Mutating a nanobody against the flagellar repressor FlbT

The target was FlbT, a repressor of flagellar biosynthesis from Betaproteobacteria. Its site spanned helices, strands and loops, with hydrophobic side chains lying beside an acidic stretch. All structures and binding effects described here were predicted by computation, and none was measured.

Target sequence: MSLKISLKAGERIFVGGAVIQNGPTPCEFLIHNDVPLLREKDILNEDEATSHCRRIQLCVQLMYMDRPNLTGYQKKYAQLVDELLIAAPSTASFVADINHHLAFGEYYHAIKSAKRLVAYEEELIRHAQST

Starting nanobody: QVQLQESGGGLVQAGGSLRLSCAGSGRTFFIRYMAWFRQAPGKEREFVSSIHSFLEEQVYRDSVKGRFTIARDNAANAVYLQMNSLKPEDTAVYYCAALILGRRVAYWGQGTQVTVSS

Modelled complex:
């Protein structure tokens, strides 16, 4: 099944190991086969990974985007998760969801699960500040 | 999009030390490494050191191992090169670089001169 992609002017996209940047006008194209894909709006940059859970999201993202360094990312992920579970045991179910998707090689879904973990962290921070 | 600015170069006696800084700005999700390269007069630009932007794994040219240290400062959004036990053969223009997938340099700084007198 083909996937239709629309890009804004100048928008970047990760497709199958390539980083593609659109030109000065919007475009559309079809992807006819199944490849790894992340839109720029769904990608967390290094300088945006300012919290512990955002660092976990970035780590999962890099497993998908930077396959030659996968072993290094897996080791770092385990470290970050161990630290998180000690500091915030209530995150355990979010971590389990991420681990499930990673175990089945479902990196896009693992990233989505990591985003839910980040949202939960933000809620914990807001709750702690409202007292 | 990414802009790199080096500082900290200068003149130093052999055996001395210098610390180079590279301030980075701009948004990019495809940068994997920050690196230092150098170019002596009449020679090709050569790799000196790199650090993985997330894993912080460090790589060094053999001739500088044990003398040079690359480090990242997240708070300052900066990469440093601490150069100790400097030798005249370390004399070069030092360039900061941002590397993408496949270790291709995507962005270069303007360079900073390091001169080691005997």
């Amino acid at each position: 099944m083909s996937l239709k992609i629309s890009l804004k002017a100048g928008e970047r996209i990760f497709v199958g190991g390539a980083v593609i940047q659109n030109g000065p006008t919007p475009c559309e194209f079809l992807i006819h086969n199944d490849v790894p894909l992340l839109r720029e709006k769904d990608i967390l940059n290094e300088d945006e990974a300012t919290s512990h859970c955002r660092r976990i999201q970035l780590c999962v993202q890099l497993m998908y985007m930077d396959r030659p360094n996968l072993t290094g990312y897996q080791k770092k992920y385990a470290q970050l998760v161990d630290e998180l579970l000690i500091a915030a045991p209530s995150t355990a179910s979010f971590v389990a969801d991420i681990n499930h998707h990673l175990a089945f090689g479902e990196y896009y879904h693992a990233i989505k699960s990591a985003k839910r973990l980040v949202a939960y962290e933000e809620e914990l921070i807001r709750h702690a500040q409202s007292t | 999009q990414v802009q790199l600015q080096e500082s900290g170069g200068g003149l130093v006696q052999a055996g001395g030390s210098l610390r180079l800084s590279c301030a980075g700005s701009g948004r990019t999700f495809f940068i994997r490494y920050m690196a230092w390269f150098r170019q002596a007069p009449g020679k090709e630009r050569e790799f000196v050191s790199s650090i993985h932007s997330f894993l912080e794994e460090q790589v060094y040219r053999d001739s500088v191992k044990g003398r040079f240290t690359i480090a990242r400062d997240n708070a300052a959004n900066a990469v440093y090169l601490q150069m100790n036990s400097l030798k005249p053969e370390d004399t070069a223009v030092y360039y900061c670089a941002a590397l993408i997938l496949g270790r291709r340099v995507a962005y270069w700084g303007q360079g900073t001169q390091v001169t080691v007198s005997s």

Numbering runs sequentially along each chain, without an antibody scheme, and every mutation was in the nanobody. Initially, its CDR1 loop lay over the target's Arg12, Val19, Ile43 and Met65, CDR2 met the helical surface around Leu58, Leu62 and Tyr73, and CDR3 touched Asp66.

The first candidate changed phenylalanine 30 to leucine in CDR1, serine 53 to threonine in CDR2 and arginine 104 to asparagine in CDR3. Phe30 had rested on the target's Arg12 and Val19, Ser53 had grazed Glu46, and Arg104 had no lasting partner. Predicted binding was stronger, and all three mutations were kept. Leu30 lay against the target's Val19 and Met65, Thr53 hydrogen-bonded to Glu46, and Asn104 stayed free. Either new contact could explain the gain.

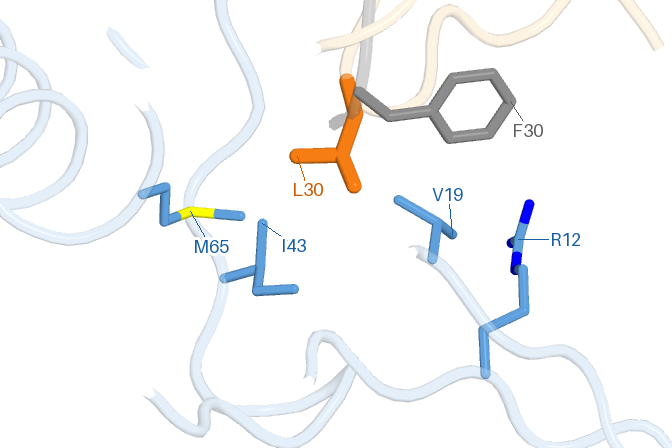
Phenylalanine 30 to leucine, with the old side chain gray, the new one orange, and target residues Arg12, Val19, Ile43 and Met65 blue. These views use one predicted model apiece and draw its polar contacts as dashes; a bond that most other predictions lack is treated as absent in the text.

The second candidate changed leucine 55 to phenylalanine in CDR2, where leucine had fitted against the target's Gly72, Tyr73 and Lys76. The predicted effect was strongly negative, so leucine stayed. The ring missed Lys76, and the nanobody lost the hydrogen bond from Tyr33 to target Asn69 and the salt bridge from framework Arg72 to target Glu46. New polar contacts in CDR1 did not compensate. The bulkier side chain may have changed how the nanobody sat.

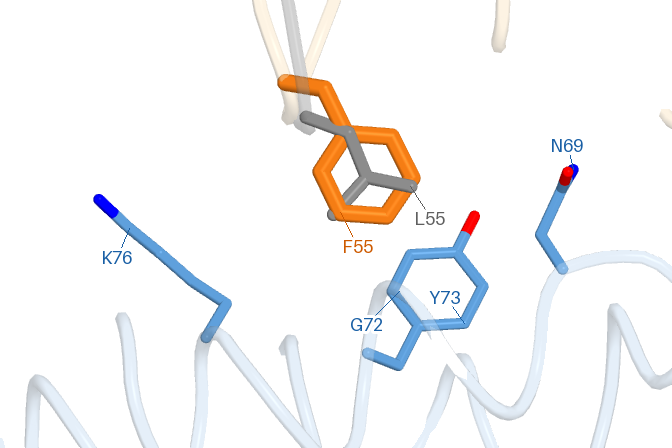
Leucine 55 to phenylalanine, beside target Gly72, Tyr73 and Lys76.

The third candidate changed threonine 28 to phenylalanine and arginine 32 to phenylalanine, both in CDR1. Thr28 had brushed the target's Asn45 and Asp47, while Arg32 had formed a salt bridge with Glu46 and touched Leu62. The pair was predicted to be helpful and was carried forward. Phe28 only skimmed the target, but Phe32 packed against its Glu46, Leu58 and Leu62. Nanobody Leu30 gained target Ile43 and a backbone hydrogen bond to Asn45, although Thr53 lost its hydrogen bond. Covering hydrophobic surface probably outweighed the lost polar contacts.

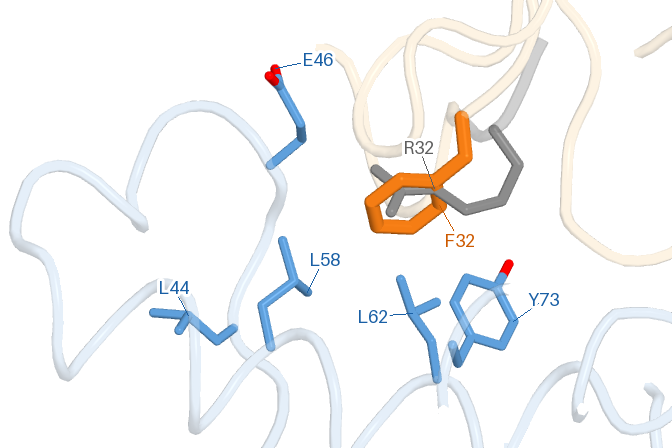
Arginine 32 to phenylalanine, near target Glu46, Leu58 and Leu62.

The fourth candidate changed phenylalanine 29 to leucine in CDR1 and phenylalanine 54 to valine in CDR2. Phe29 had covered the target's Arg12, Val19, Glu40 and Ile43, and Phe54 its Arg55, Leu58, Cys59, Leu62 and Lys76. This design was predicted to bind more weakly than the best design so far and was dropped. Leu29 reached only Arg12 and Glu40, and Val54 only Leu58 and Leu62, suggesting that neither could fill the space left by a ring.

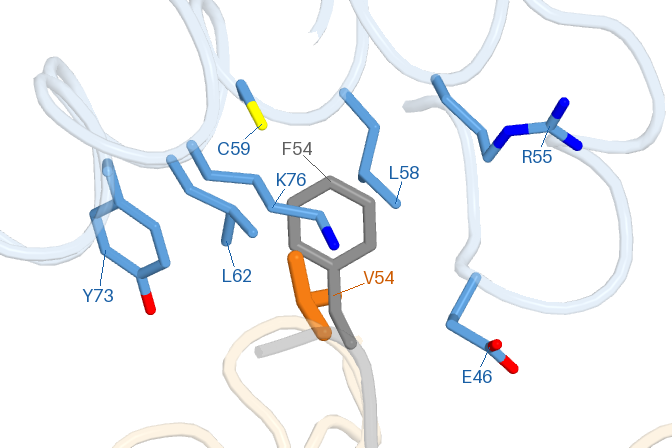
Phenylalanine 54 to valine, among target Arg55, Leu58, Cys59, Leu62 and Lys76.

The fifth candidate combined tyrosine 33 to tryptophan in CDR1 with phenylalanine 54 to serine. Tyr33 had hydrogen-bonded to target Asn69, and Phe54 had occupied the helical patch around Leu58. Predicted binding was much weaker, and neither mutation was kept. Trp33 found no stable partner, Ser54 hydrogen-bonded to target Glu46, and the nanobody's Phe32 came away from Glu46 and Leu58. A small polar residue was probably a poor match for this largely hydrophobic patch, though the lost Asn69 bond may also have mattered.

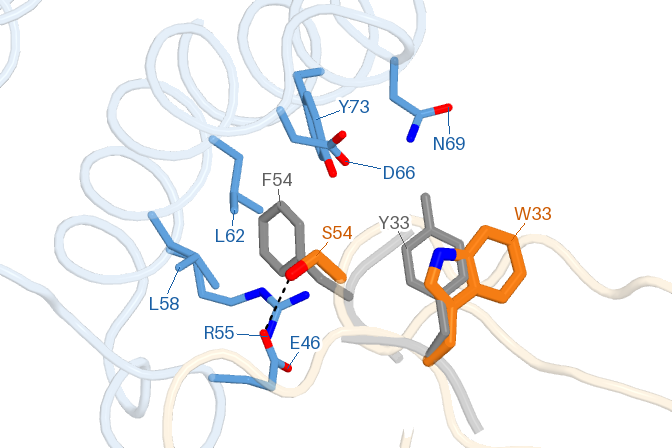
Phenylalanine 54 to serine and tyrosine 33 to tryptophan, with target Glu46, Leu58, Leu62 and Asn69.

The sixth candidate changed alanine 106 to leucine, at a CDR3 position that had made no regular contact with FlbT. It was predicted to be harmless but brought no clear gain and was not adopted. Leu106 also stayed off the target, presumably leaving its extra bulk nothing to cover. The nanobody's Leu101 lost contact with target Phe14 at no evident cost.

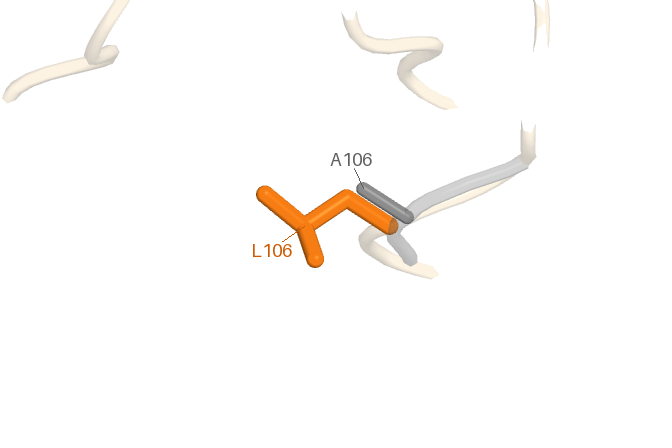
Alanine 106 to leucine, with no target residue near enough to draw.

The seventh candidate changed arginine 27 to phenylalanine and tyrosine 33 to proline in CDR1, plus leucine 101 to phenylalanine in CDR3. Arg27 had formed salt bridges with the target's Asp47 and Glu48, Tyr33 had bonded to Asn69, and Leu101 had touched Phe14. The set was predicted to be very harmful and was discarded. The complex could not be modelled reliably, so contacts offered no explanation. Lost charge pairing and a loop distorted by proline were both possible causes.

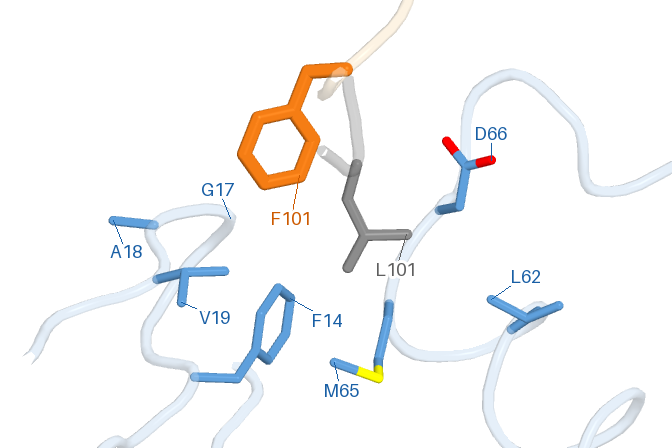
Leucine 101 to phenylalanine, overlaid on the earlier design's pose near target Phe14, Val19, Met65 and Asp66.

The eighth candidate changed tyrosine 33 to serine and leucine 55 to alanine. Tyr33 had reached the target's Asn69, and Leu55 its Gly72, Tyr73 and Lys76. The predicted effect was negative, and both were left behind. Neither replacement held on to the target, probably because both were too short. New polar contacts elsewhere, including a salt bridge from nanobody Glu56 to target Lys76, did not make up the difference.

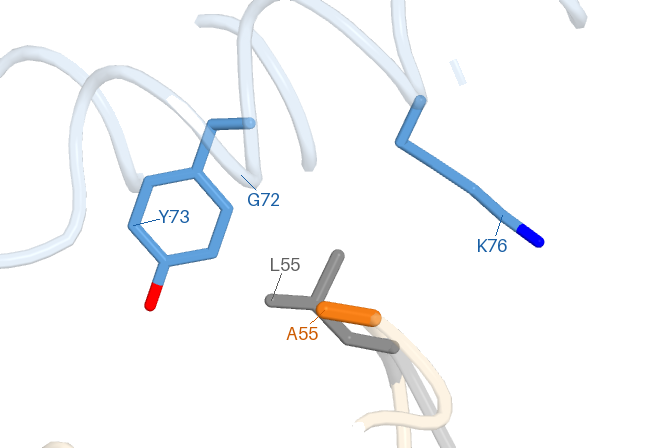
Leucine 55 to alanine, beside target Gly72, Tyr73 and Lys76.

The ninth candidate changed only phenylalanine 29 to leucine, replacing the ring that had spanned the target's Arg12, Val19, Glu40 and Ile43. Predicted binding was weaker, so Phe29 remained. Leu29 touched only Arg12. This isolated a cost at position 29, most likely from losing hydrophobic packing against Val19 and Ile43.

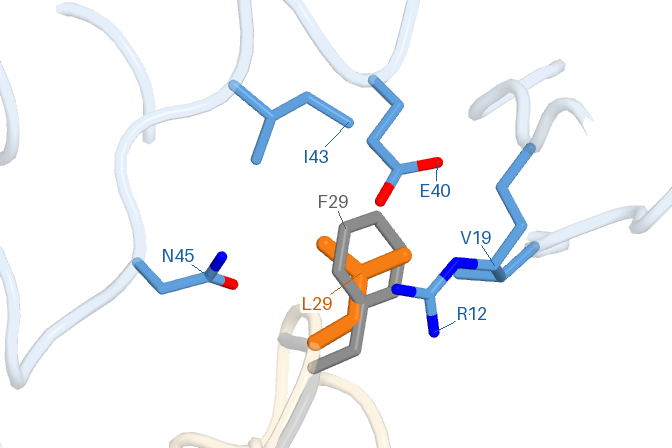
Phenylalanine 29 to leucine, with target Arg12, Val19, Glu40 and Ile43.

The tenth candidate changed leucine 30 to valine, phenylalanine 54 to asparagine and, in CDR3, arginine 103 to glutamine. Leu30 had contacted the target's Val19, Ile43, Asn45 and Met65, Phe54 had filled the helical patch, and Arg103 had grazed Pro68. It was predicted to bind far more weakly and was set aside. The nanobody shifted: Val30 met target Phe14, Val19 and Met65, Asn54 touched Leu62 and Tyr73 with a backbone hydrogen bond to Lys76, and Gln103 was free. As with serine at 54, nanobody Phe32 lost target Glu46 and Leu58, suggesting that the two rings supported each other.

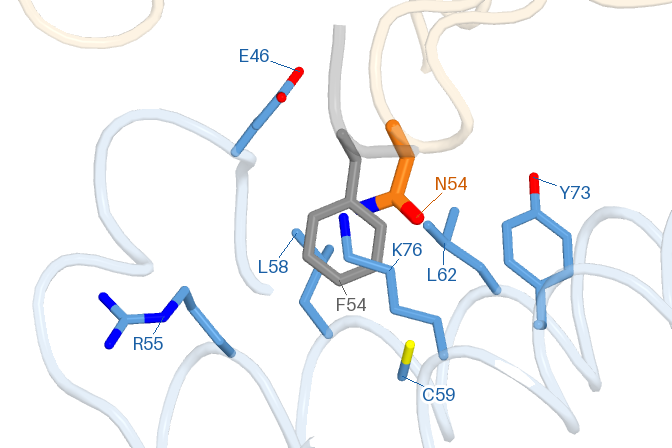
Phenylalanine 54 to asparagine, among target Leu58, Leu62, Tyr73 and Lys76.

The eleventh candidate changed leucine 30 to lysine, phenylalanine 32 to lysine and, in CDR2, histidine 52 to tryptophan. Leu30 had covered the target's Val19, Ile43 and Met65, and Phe32 its Glu46, Leu58 and Leu62, while His52 had packed against and hydrogen-bonded to Tyr73. The predicted effect was severely negative, and none was retained. No trustworthy binding arrangement emerged. Burying charges on hydrophobic surface is usually costly, but the bulky tryptophan could also have been responsible.

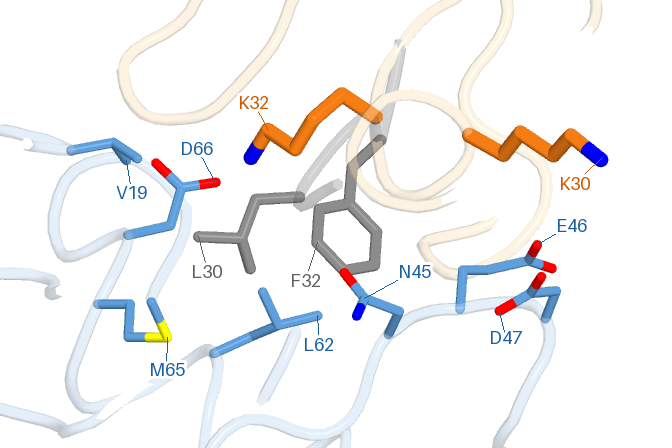
Leucine 30 to lysine and phenylalanine 32 to lysine, overlaid on the earlier design's pose near target Val19, Glu46, Leu62 and Met65.

The twelfth candidate changed leucine 30 to tyrosine. Leucine had sat on the target's Val19, Ile43 and Met65, with a backbone hydrogen bond to Asn45. Predicted binding was essentially unchanged, and Leu30 stayed. Tyr30 traded Met65 for Arg12 and kept the rest, while the neighboring Phe29 lost target Val19 and Ile43. With other contacts also coming and going, the larger ring seemed to redistribute packing without adding to it.

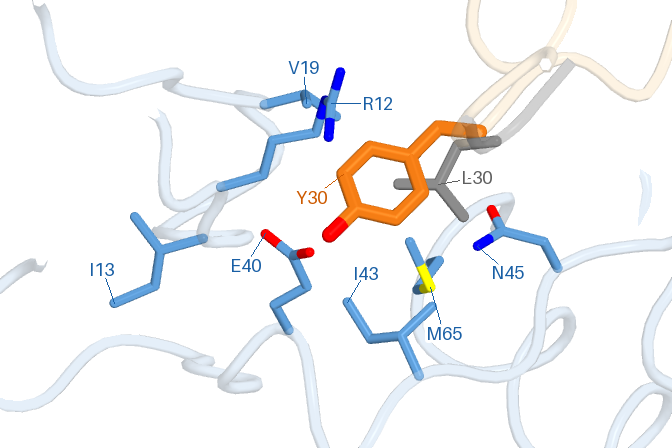
Leucine 30 to tyrosine, near target Arg12, Val19, Ile43, Asn45 and Met65.

The thirteenth candidate paired leucine 30 to phenylalanine with phenylalanine 54 to valine, replacing residues that had covered the patches around target Val19 and Leu58, respectively. The pair was predicted to be harmful and was dropped. Phe30 added target Arg12 but lost the Asn45 bond, and nanobody Phe29 again gave up Val19 and Ile43. Val54 reached only target Leu58 and Leu62. Since a similar loss at Phe29 had just been tolerated, valine or the missing bond seemed the likelier cause.

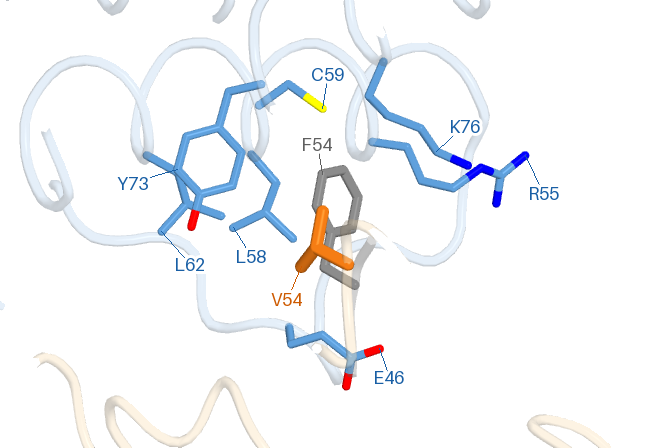
Phenylalanine 54 to valine, with target Leu58, Cys59, Leu62 and Lys76.

The fourteenth candidate changed phenylalanine 29 to methionine, isoleucine 31 to valine and tyrosine 33 to phenylalanine, all in CDR1. Phe29 had spanned the target's Arg12, Val19, Glu40 and Ile43, Ile31 had brushed Glu46, and Tyr33 had bonded to Asn69. Predicted binding was weaker, leaving the best design so far in place. Met29 touched only target Arg12 and Asn45, Val31 behaved much like isoleucine, and Phe33 merely skimmed Asp66 and Asn69. Both the missing ring at 29 and the missing hydroxyl at 33 plausibly contributed.

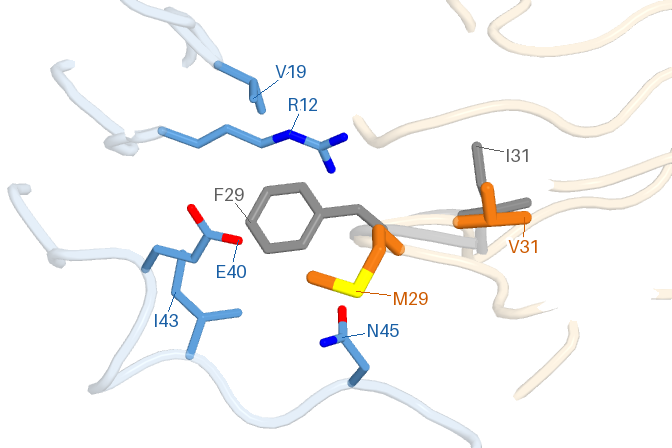
Phenylalanine 29 to methionine and isoleucine 31 to valine, near target Arg12, Val19, Ile43 and Asn45.

The fifteenth candidate changed phenylalanine 28 to histidine, phenylalanine 29 to tyrosine and isoleucine 31 to arginine. Phe28 and Ile31 had lightly touched the target's Asn45 and Glu46, respectively, and Phe29 had covered its Arg12, Val19, Glu40 and Ile43. The design was predicted to bind more weakly and was not kept. His28 remained peripheral and Arg31 gained a salt bridge to target Glu46, but Tyr29 exchanged Glu40 and Ile43 for Asn45. Its hydroxyl may have moved the ring, at a cost the salt bridge could not repay.

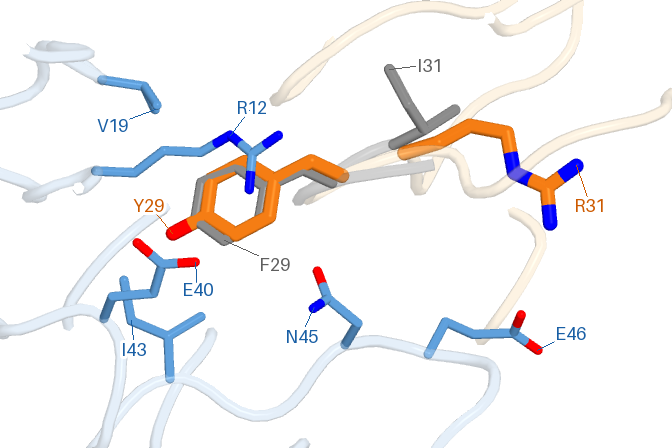
Phenylalanine 29 to tyrosine and isoleucine 31 to arginine, with target Arg12, Ile43, Asn45 and Glu46.

The sixteenth candidate changed isoleucine 100 to phenylalanine in CDR3, where isoleucine had only just reached target Val19. It was predicted to bind more tightly and became the best design so far. Phe100 packed against Val19. The nanobody's Leu30 gained target Phe14, its Phe54 regained Tyr73, and its Leu101 moved from Phe14 to Leu62. The longer side chain probably closed a gap at the edge of the hydrophobic surface.

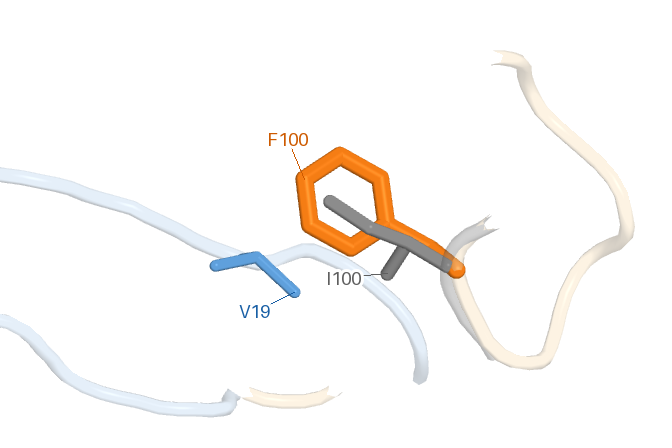
Isoleucine 100 to phenylalanine, beside target Val19.

The seventeenth candidate changed phenylalanine 29 to tyrosine and phenylalanine 100 to leucine. Both rings had rested on target Val19, with Phe29 also covering Arg12, Glu40 and Ile43. The predicted effect was negative, so both phenylalanines stayed. Tyr29 again swapped Glu40 and Ile43 for Asn45, Leu100 made no lasting contact, and nanobody Leu30 lost target Phe14. Poorer packing at either position could account for the result.

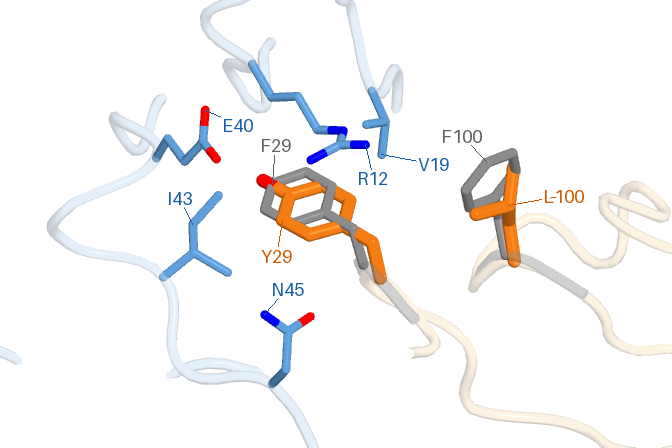
Phenylalanine 29 to tyrosine and phenylalanine 100 to leucine, near target Arg12, Val19, Glu40 and Ile43.

The best design overall was the sixteenth candidate, with a confidently modelled interface and much stronger predicted binding than the start. Its new residues were Phe28, Leu30, Phe32, Thr53, Phe100 and Asn104.

Final nanobody: QVQLQESGGGLVQAGGSLRLSCAGSGRFFLIFYMAWFRQAPGKEREFVSSIHTFLEEQVYRDSVKGRFTIARDNAANAVYLQMNSLKPEDTAVYYCAALFLGRNVAYWGQGTQVTVSS

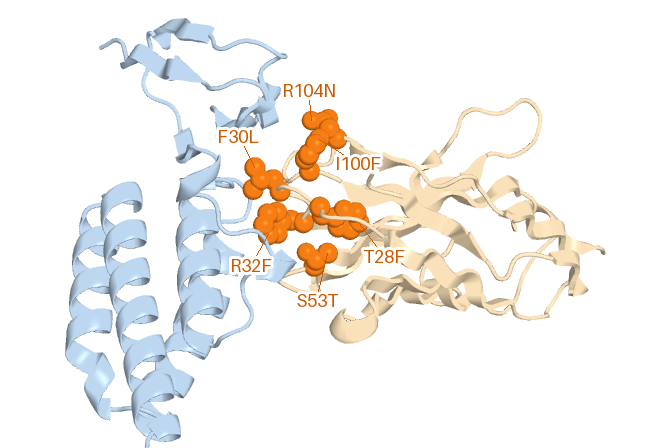
The whole final complex, with FlbT pale blue, the nanobody pale orange, and side chains that differ from the start as orange spheres.

The predictions favored a binder that covered two neighboring, largely hydrophobic patches on FlbT. Around the target's Val19 and Ile43, they favored phenylalanine at nanobody positions 29 and 100, each supported by a single mutation, and leucine at 30, where tyrosine was tolerated. Along the target's Leu58, Leu62 and Tyr73, they favored phenylalanine at 32 and 54, judging from combined mutations, and leucine at 55. Polar contacts framed this core, with the nanobody's Arg27, Tyr33, His52 and Arg72 meeting the target's Glu48, Asn69, Tyr73 and Glu46, respectively. Nanobody positions 28, 104 and 106 offered little or no contact.

The predictions argued against shrinking the rings at 29, 54 or 100, adding a hydroxyl at 29, changing the size of Leu55, giving up the Tyr33 hydrogen bond, or placing lysines or small polar residues on the hydrophobic patches. Many of these warnings came from grouped mutations, but new hydrogen bonds and salt bridges repeatedly failed to restore predicted binding once central packing was lost.